# Shaping a minibinder against a Natronolimnohabitans transcriptional regulator

Our target is a transcriptional regulator from Natronolimnohabitans, possibly just one domain of it: MGQLRTELYDSLSNHHRRRLLLELLTESPRTASISRVDDETERLEFHHVHLPKLDDYGFIEWHRSLCCIERGPRFDDARPILEQVAADTDRFSTCN

We start from this 75-residue minibinder: DESSEDALLGKVFEVILDSLEFQNEHGIKDEEFIEQIRKVFSFFISFLDNDDADYPLSELIEAAEYLQKPRKELQ

Predicted structure:
Amino acid sequence: MGQLRTELYDSLSNHHRRRLLLELLTESPRTASISRVDDETERLEFHHVHLPKLDDYGFIEWHRSLCCIERGPRFDDARPILEQVAADTDRFSTCN
Amino acid sequence: DESSEDALLGKVFEVILDSLEFQNEHGIKDEEFIEQIRKVFSFFISFLDNDDADYPLSELIEAAEYLQKPRKELQ
């Protein structure tokens, strides 16, 4: 599997990373705050693991001092896949 | 074995990506094919979110293989 495909797989393999990328399809820039996450451990992991990983891949651009996240320079490499997932997410929403 | 399972999941992901690229390159508007891609991808995502790997890896692999067949026969 090529490097881009490996990076995409890794990015989408975690629920929080996948959700962030999906939200950036329709809202960019957005706040880096995940105050709506109920679990303190998940909040720490998000900022310590997930944001740095996506920023390193270039799928997001994380401005730590502004607490802001934008689509990164390589976001368009992920966009076709994210659009496919977003279509399914709408279907899952109706099951809640 | 984690490495074996990761290799299989990686192959499923590649089939999904290949199918999306095939659709885009050929301008395919076939709703059945598009829906098949969506179903396999949805299944793949559900599998990633569920640590109980015994829940249906074989079915996910079958779905990915089914997604490949129409493309190969239509070539």

The site is mostly helical, with nonpolar target residues such as Leu8, Tyr9, Leu12, Ile81 and Val85 alongside the positively charged Arg5 and Arg18. The binder meets it with its first two helices. All the structures and outcomes we discuss come from computation, and none from experiment.

## 1. F13Y/E35D/I45K

Relative to the starting design, F13Y/E35D/I45K is predicted to bind far worse. Originally, the binder's Phe13 nestles among target Leu8, Tyr9, Leu12 and Ile81, its Glu35 pairs with Arg91, and its Ile45 touches Arg18. The mutant cannot be placed reliably, so we can only suspect a buried hydroxyl, a shortened salt-bridge partner, or a lysine repelled by arginine.

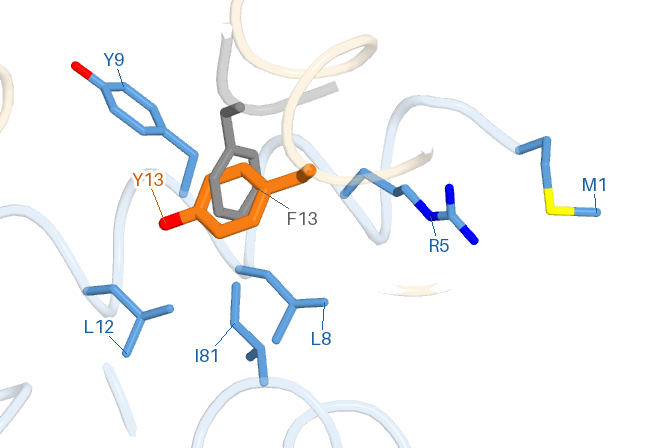
F13Y near target Leu8, Tyr9, Leu12 and Ile81, with the old side chain gray, the new one orange and target residues blue. Only one of the repeated predictions is pictured each time, with dashes for its possible hydrogen bonds; the text follows the consensus of the predictions, so the two can differ.

## 2. E14N/L17R

Predicted binding after E14N/L17R deteriorates sharply, and no dependable complex emerges. Binder Glu14 normally rests on target Met1, and Leu17 on Arg5 and Ile81. Arginine at 17 would put a positive charge beside Arg5 and spoil a nonpolar contact, though Asn14 may share the blame.

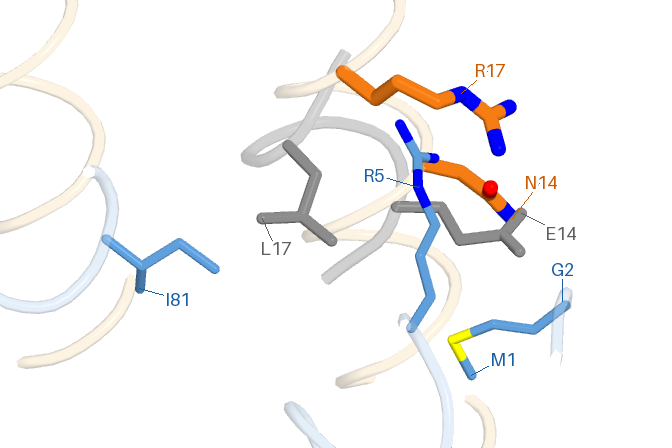
E14N/L17R overlaid on the earlier pose, near target Met1, Arg5 and Ile81.

## 3. F13Y/E35R/I37E

Bearing F13Y/E35R/I37E, the binder is expected to bind much less strongly, and its position becomes uncertain. Binder Arg35 would turn the attraction to target Arg91 into repulsion, while Glu37 replaces an isoleucine that grazes Gln84. Tyr13 now appears in two losing mutants, which is suggestive, but it never appears alone.

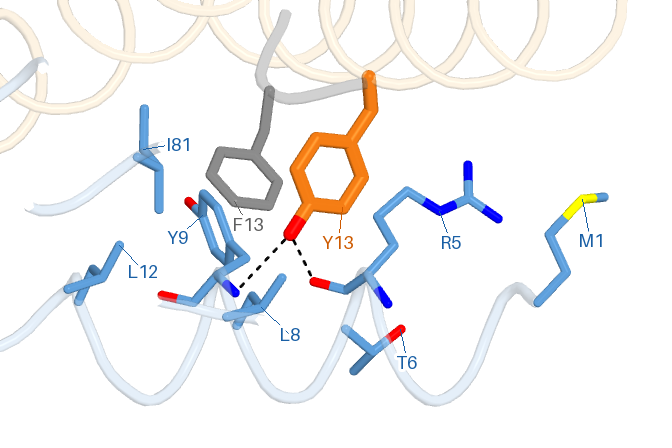
F13Y beside target Leu8, Tyr9, Leu12 and Ile81.

## 4. L9F/I45Y/S46G

In the model, L9F/I45Y/S46G strongly disfavors binding, leaving no trustworthy arrangement to inspect. Binder Leu9 and Ile45, which lie against target Tyr9 and Arg18 respectively, both grow larger. Ser46 has no lasting target contact, but glycine there could weaken helix 2.

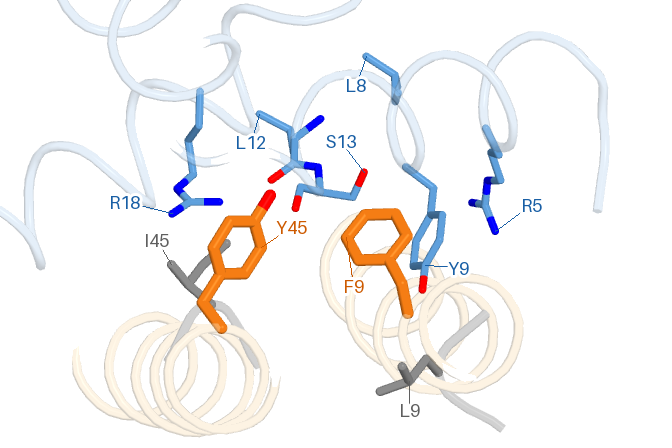
L9F/I45Y superimposed on the earlier pose, near target Tyr9, Leu12 and Arg18.

## 5. L17D/L20Y/D49N

The binder with L17D/L20Y/D49N is predicted to bind far less avidly than the starting design. Its Leu17 and Leu20 both cover target Ile81, and its Asp49 forms a salt bridge with Arg18. Changing all three probably sacrifices nonpolar packing and charge pairing together, although the new geometry is unresolved.

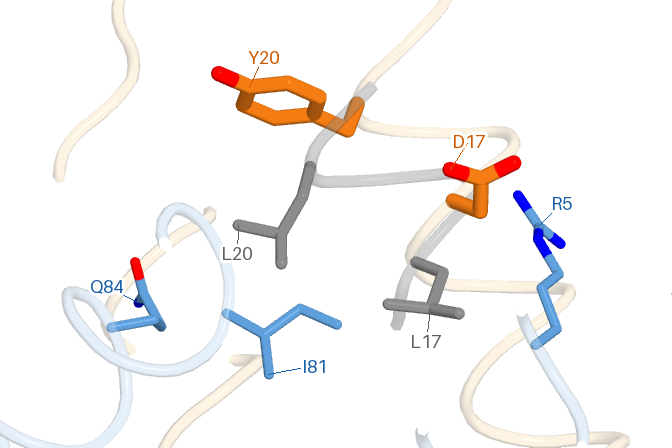
L17D/L20Y placed on the earlier pose, beside target Arg5, Ile81 and Gln84.

## 6. G10K/I45F

Relative to the starting design, G10K/I45F probably binds better, according to the model. In helix 1, Gly10 only brushes target Met1 and Tyr9, whereas Lys10 lies against both. In helix 2, Phe45 keeps isoleucine's contact with target Arg18 and also reaches Leu12 and Val85. Both substitutions plausibly fill unused space, and we cannot divide the credit.

Elsewhere, binder Asp6 gains a hydrogen bond to target Tyr9 and Leu20 picks up Pro80, while Phe13 lets go of Leu12. We carry both substitutions forward.

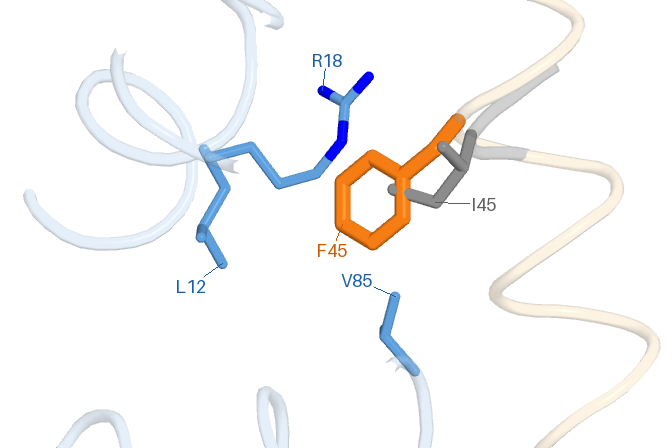
I45F with target Leu12, Arg18 and Val85.

## 7. K10W/F13I

Modelled binding after K10W/F13I falls steeply from the best design so far, with no convincing placement. Tryptophan may be too bulky for the space binder Lys10 occupies beside target Met1 and Tyr9. Isoleucine, though nonpolar, may fail to replace the flat ring that Phe13 sets against Leu8 and Tyr9.

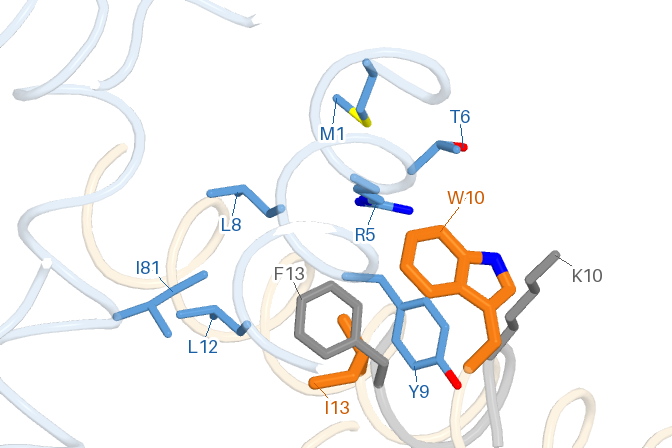
K10W/F13I near target Met1, Leu8 and Tyr9.

## 8. D6E/Q23K/Y55K

Bearing D6E/Q23K/Y55K, the binder is predicted to bind more strongly. Its Glu6, one carbon longer than aspartate, keeps the hydrogen bond to target Tyr9 and now also leans on that residue. Lys23 hydrogen-bonds to target Gln84, which Gln23 only skimmed. Binder position 55, in a loop, has no persistent target contact before or after.

The binder also gains a backbone hydrogen bond from Ile34 to target Gln84, while its Ser42 loses hydrogen bonding and packing with Asp88. Longer reach at 6 and 23 may explain the net gain, and all three substitutions stay.

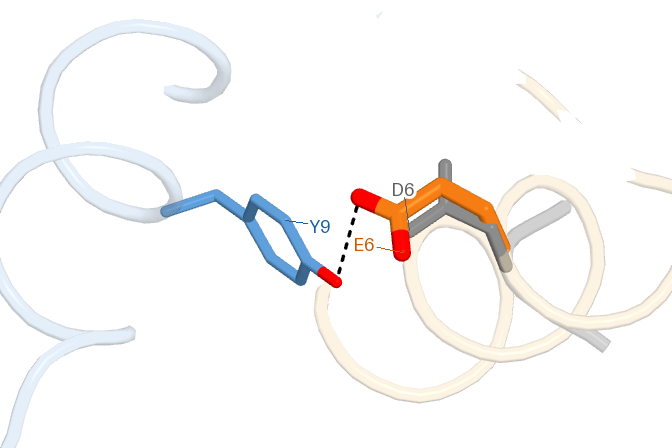
D6E next to target Tyr9.

## 9. E6R/K10E/L20K

E6R/K10E/L20K heavily disfavors predicted binding, and the complex is poorly defined. It reverses the charges of two binder residues touching target Tyr9. It also puts a charge where Leu20 meets target Pro80, Ile81 and Gln84, which could be costly on such an uncharged patch.

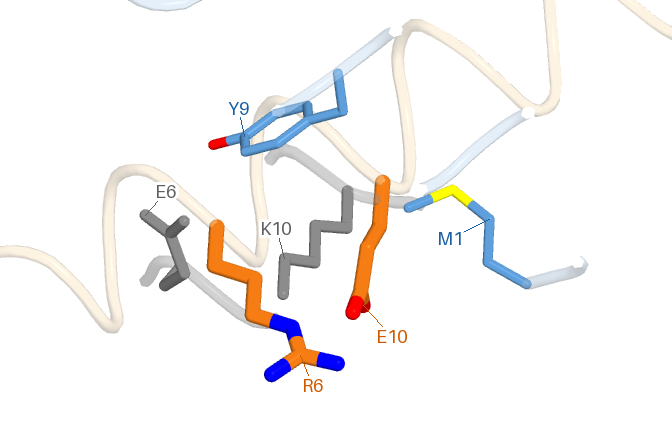
E6R/K10E overlaid on the earlier pose, beside target Met1 and Tyr9.

## 10. F41W/F45Q/L48Q

The binder with F41W/F45Q/L48Q is expected to bind much less avidly than the best design so far. In helix 2, Phe41 covers target Ile81, Gln84 and Val85, Phe45 spans Leu12, Arg18 and Val85, and Leu48 meets Ser13. No reliable pose remains, perhaps because two glutamines erode this nonpolar face while tryptophan crowds it.

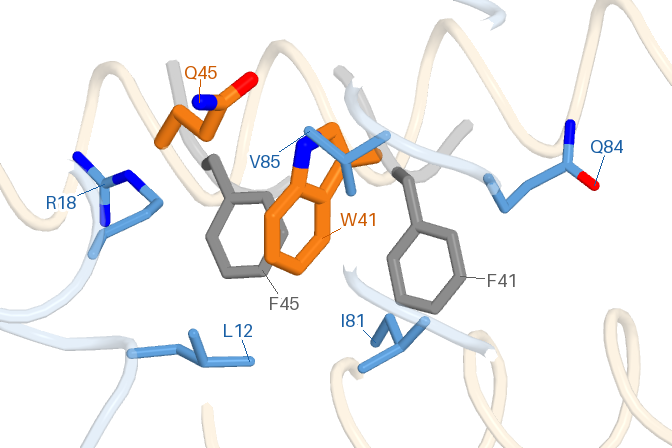
F41W/F45Q among target Leu12, Arg18, Ile81, Gln84 and Val85.

## 11. E21V/F44I

Relative to the best design so far, E21V/F44I is computed to bind far worse. Here we can see what goes missing: the salt bridge from binder Glu21 to target Arg5, and the contact of Phe44 with Tyr9. Neither smaller replacement holds on to the target, and the hydrogen bond from Lys23 to target Gln84 disappears too.

Binder Glu14 moves from target Met1 to Arg5, Lys10 gains Thr6 and Phe13 regains Leu12, apparently without making up the loss.

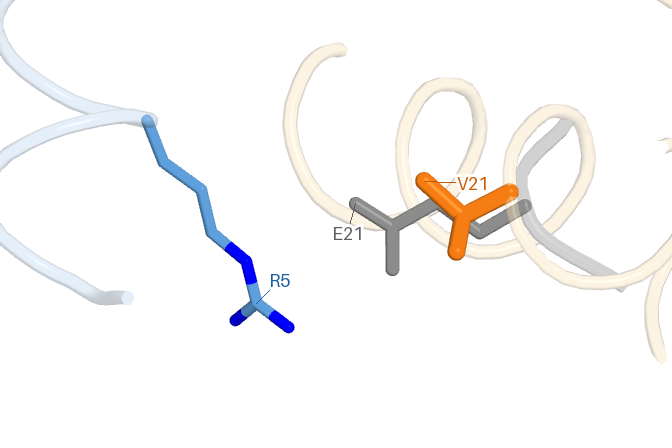
E21V beside target Arg5.

## 12. F13M/L20T/L48Q

Predicted binding after F13M/L20T/L48Q deteriorates greatly, and the binder has no well-defined position. Its ring against target Leu8 and Tyr9 becomes a flexible chain, while the leucines facing Ile81 and Ser13 turn polar. The likely cost is nonpolar packing on both helices.

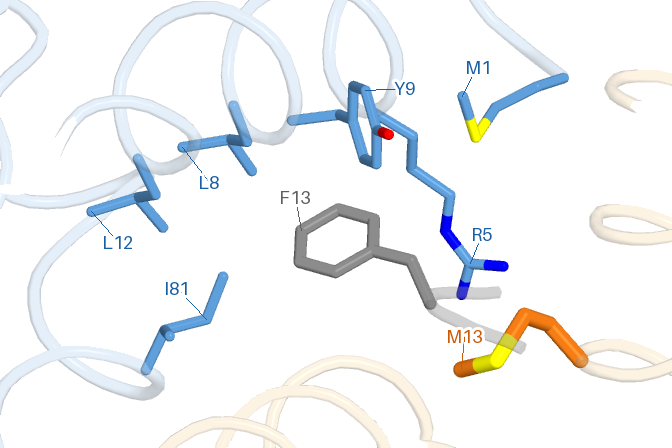
F13M superimposed on the earlier pose, near target Leu8, Tyr9 and Ile81.

## 13. D18L/F45Y

Bearing D18L/F45Y, the binder is modelled as binding far less strongly, with no credible pose. Leucine cannot keep the salt bridge from binder Asp18 to target Arg5, and Tyr45 would bring a hydroxyl near target Leu12 and Val85. Lysine, glutamine and tyrosine at 45 all occur in losing mutants, consistent with a preference for nonpolar side chains, though none is tested alone.

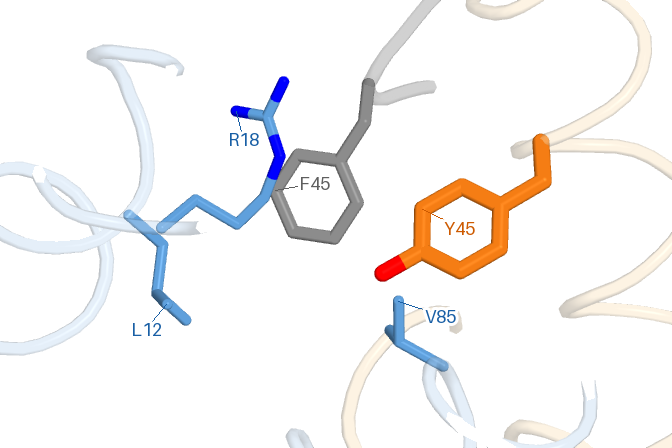
F45Y placed on the earlier pose, with target Leu12, Arg18 and Val85.

## 14. I37L/R38A/P70M

I37L/R38A/P70M favors binding in the prediction. Binder Leu37 touches target Gln84 more lightly than isoleucine does, and Ala38 sits against Asp88 instead of arginine's partners, Gln84 and Ala87. The backbone hydrogen bond from binder Ile34 to Gln84 is lost, and position 70 stays off the interface.

These contacts do not explain the gain. Removing a proline might steady the binder's third helix, but that is conjecture. We keep all three substitutions.

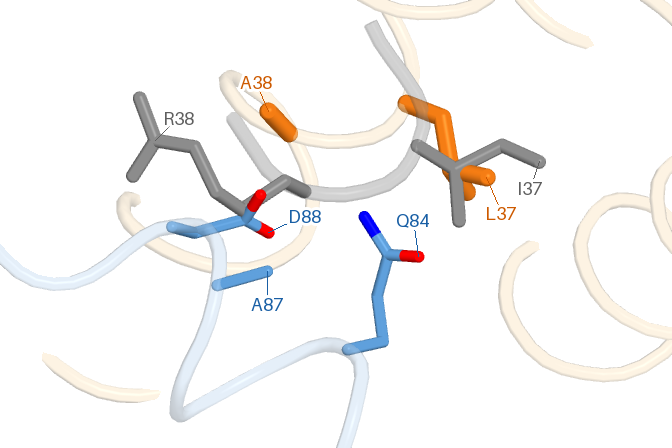
I37L/R38A near target Gln84, Ala87 and Asp88.

## 15. L20I/N50D

The binder with L20I/N50D is predicted to bind far less avidly than the best design so far, and cannot be positioned with confidence. Its Asn50, in a loop, has no regular target contact, so suspicion falls on position 20. Isoleucine branches closer to the backbone than leucine and may fit poorly against target Pro80, Ile81 and Gln84.

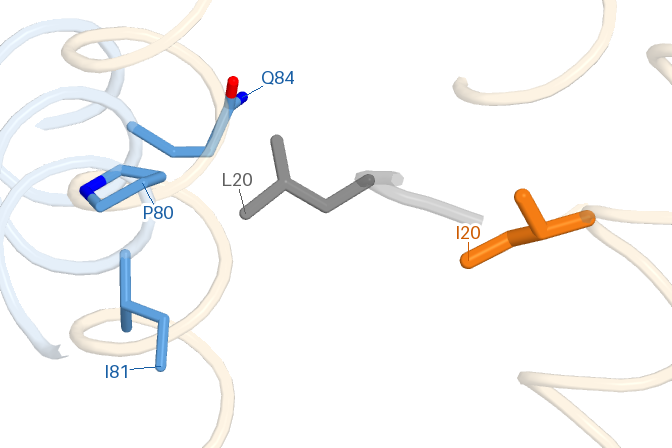
L20I overlaid on the earlier pose, beside target Pro80, Ile81 and Gln84.

## 16. S4K/K11E/L20I

Relative to the best design so far, S4K/K11E/L20I is expected to bind far worse. The binder shifts on the target, and its Ile20 keeps none of leucine's contacts. Positions 4 and 11 make no sustained target contact in either design. Two large losses now share L20I, strengthening the inference that shape matters here as well as hydrophobicity.

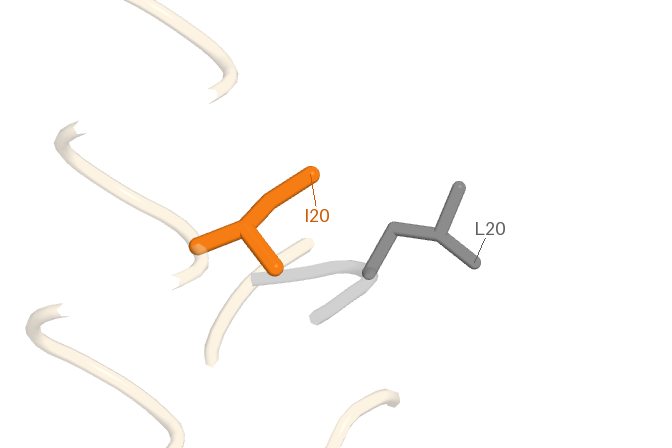
L20I with the old binder laid onto the new pose, where no target residue is near enough to draw.

## What this target wants

The overall best design is mutant 14, combining D6E/G10K/Q23K/I37L/R38A/I45F/Y55K/P70M: DESSEEALLKKVFEVILDSLEFKNEHGIKDEEFIEQLAKVFSFFFSFLDNDDADKPLSELIEAAEYLQKMRKELQ

It is predicted to bind far better than the starting design, with a confidently modelled interface.

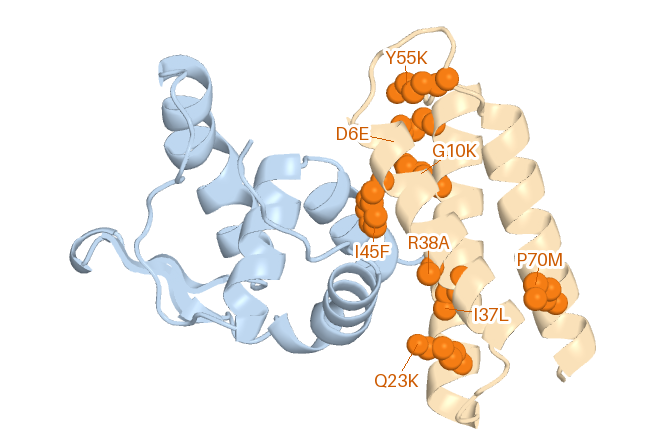
The final complex, with the target pale blue, the binder pale orange and side chains that differ from the start as orange spheres.

The predictions favor a nonpolar binder face built on two helices. In helix 1, Phe13 meets target Leu8 and Tyr9, while Leu17 and Leu20 cover Ile81. In helix 2, Phe41 lies on target Ile81 and Val85, Phe44 on Tyr9, Phe45 on Leu12, Arg18 and Val85, and Leu48 on Ser13.

Around that face, they favor acidic partners for the target's arginines: binder Asp18 and Glu21 for Arg5, and Asp49 for Arg18. Long polar side chains suit the edges, with binder Glu6 and Lys10 at target Tyr9, Glu14 at Met1 and Lys23 at Gln84. A small alanine suffices at binder position 38.

They argue against adding polar groups to the nonpolar face, removing those acidic partners, or reshaping Phe13 and Leu20, even conservatively. Since every mutant changes several residues, these preferences remain inferences from the combinations tried.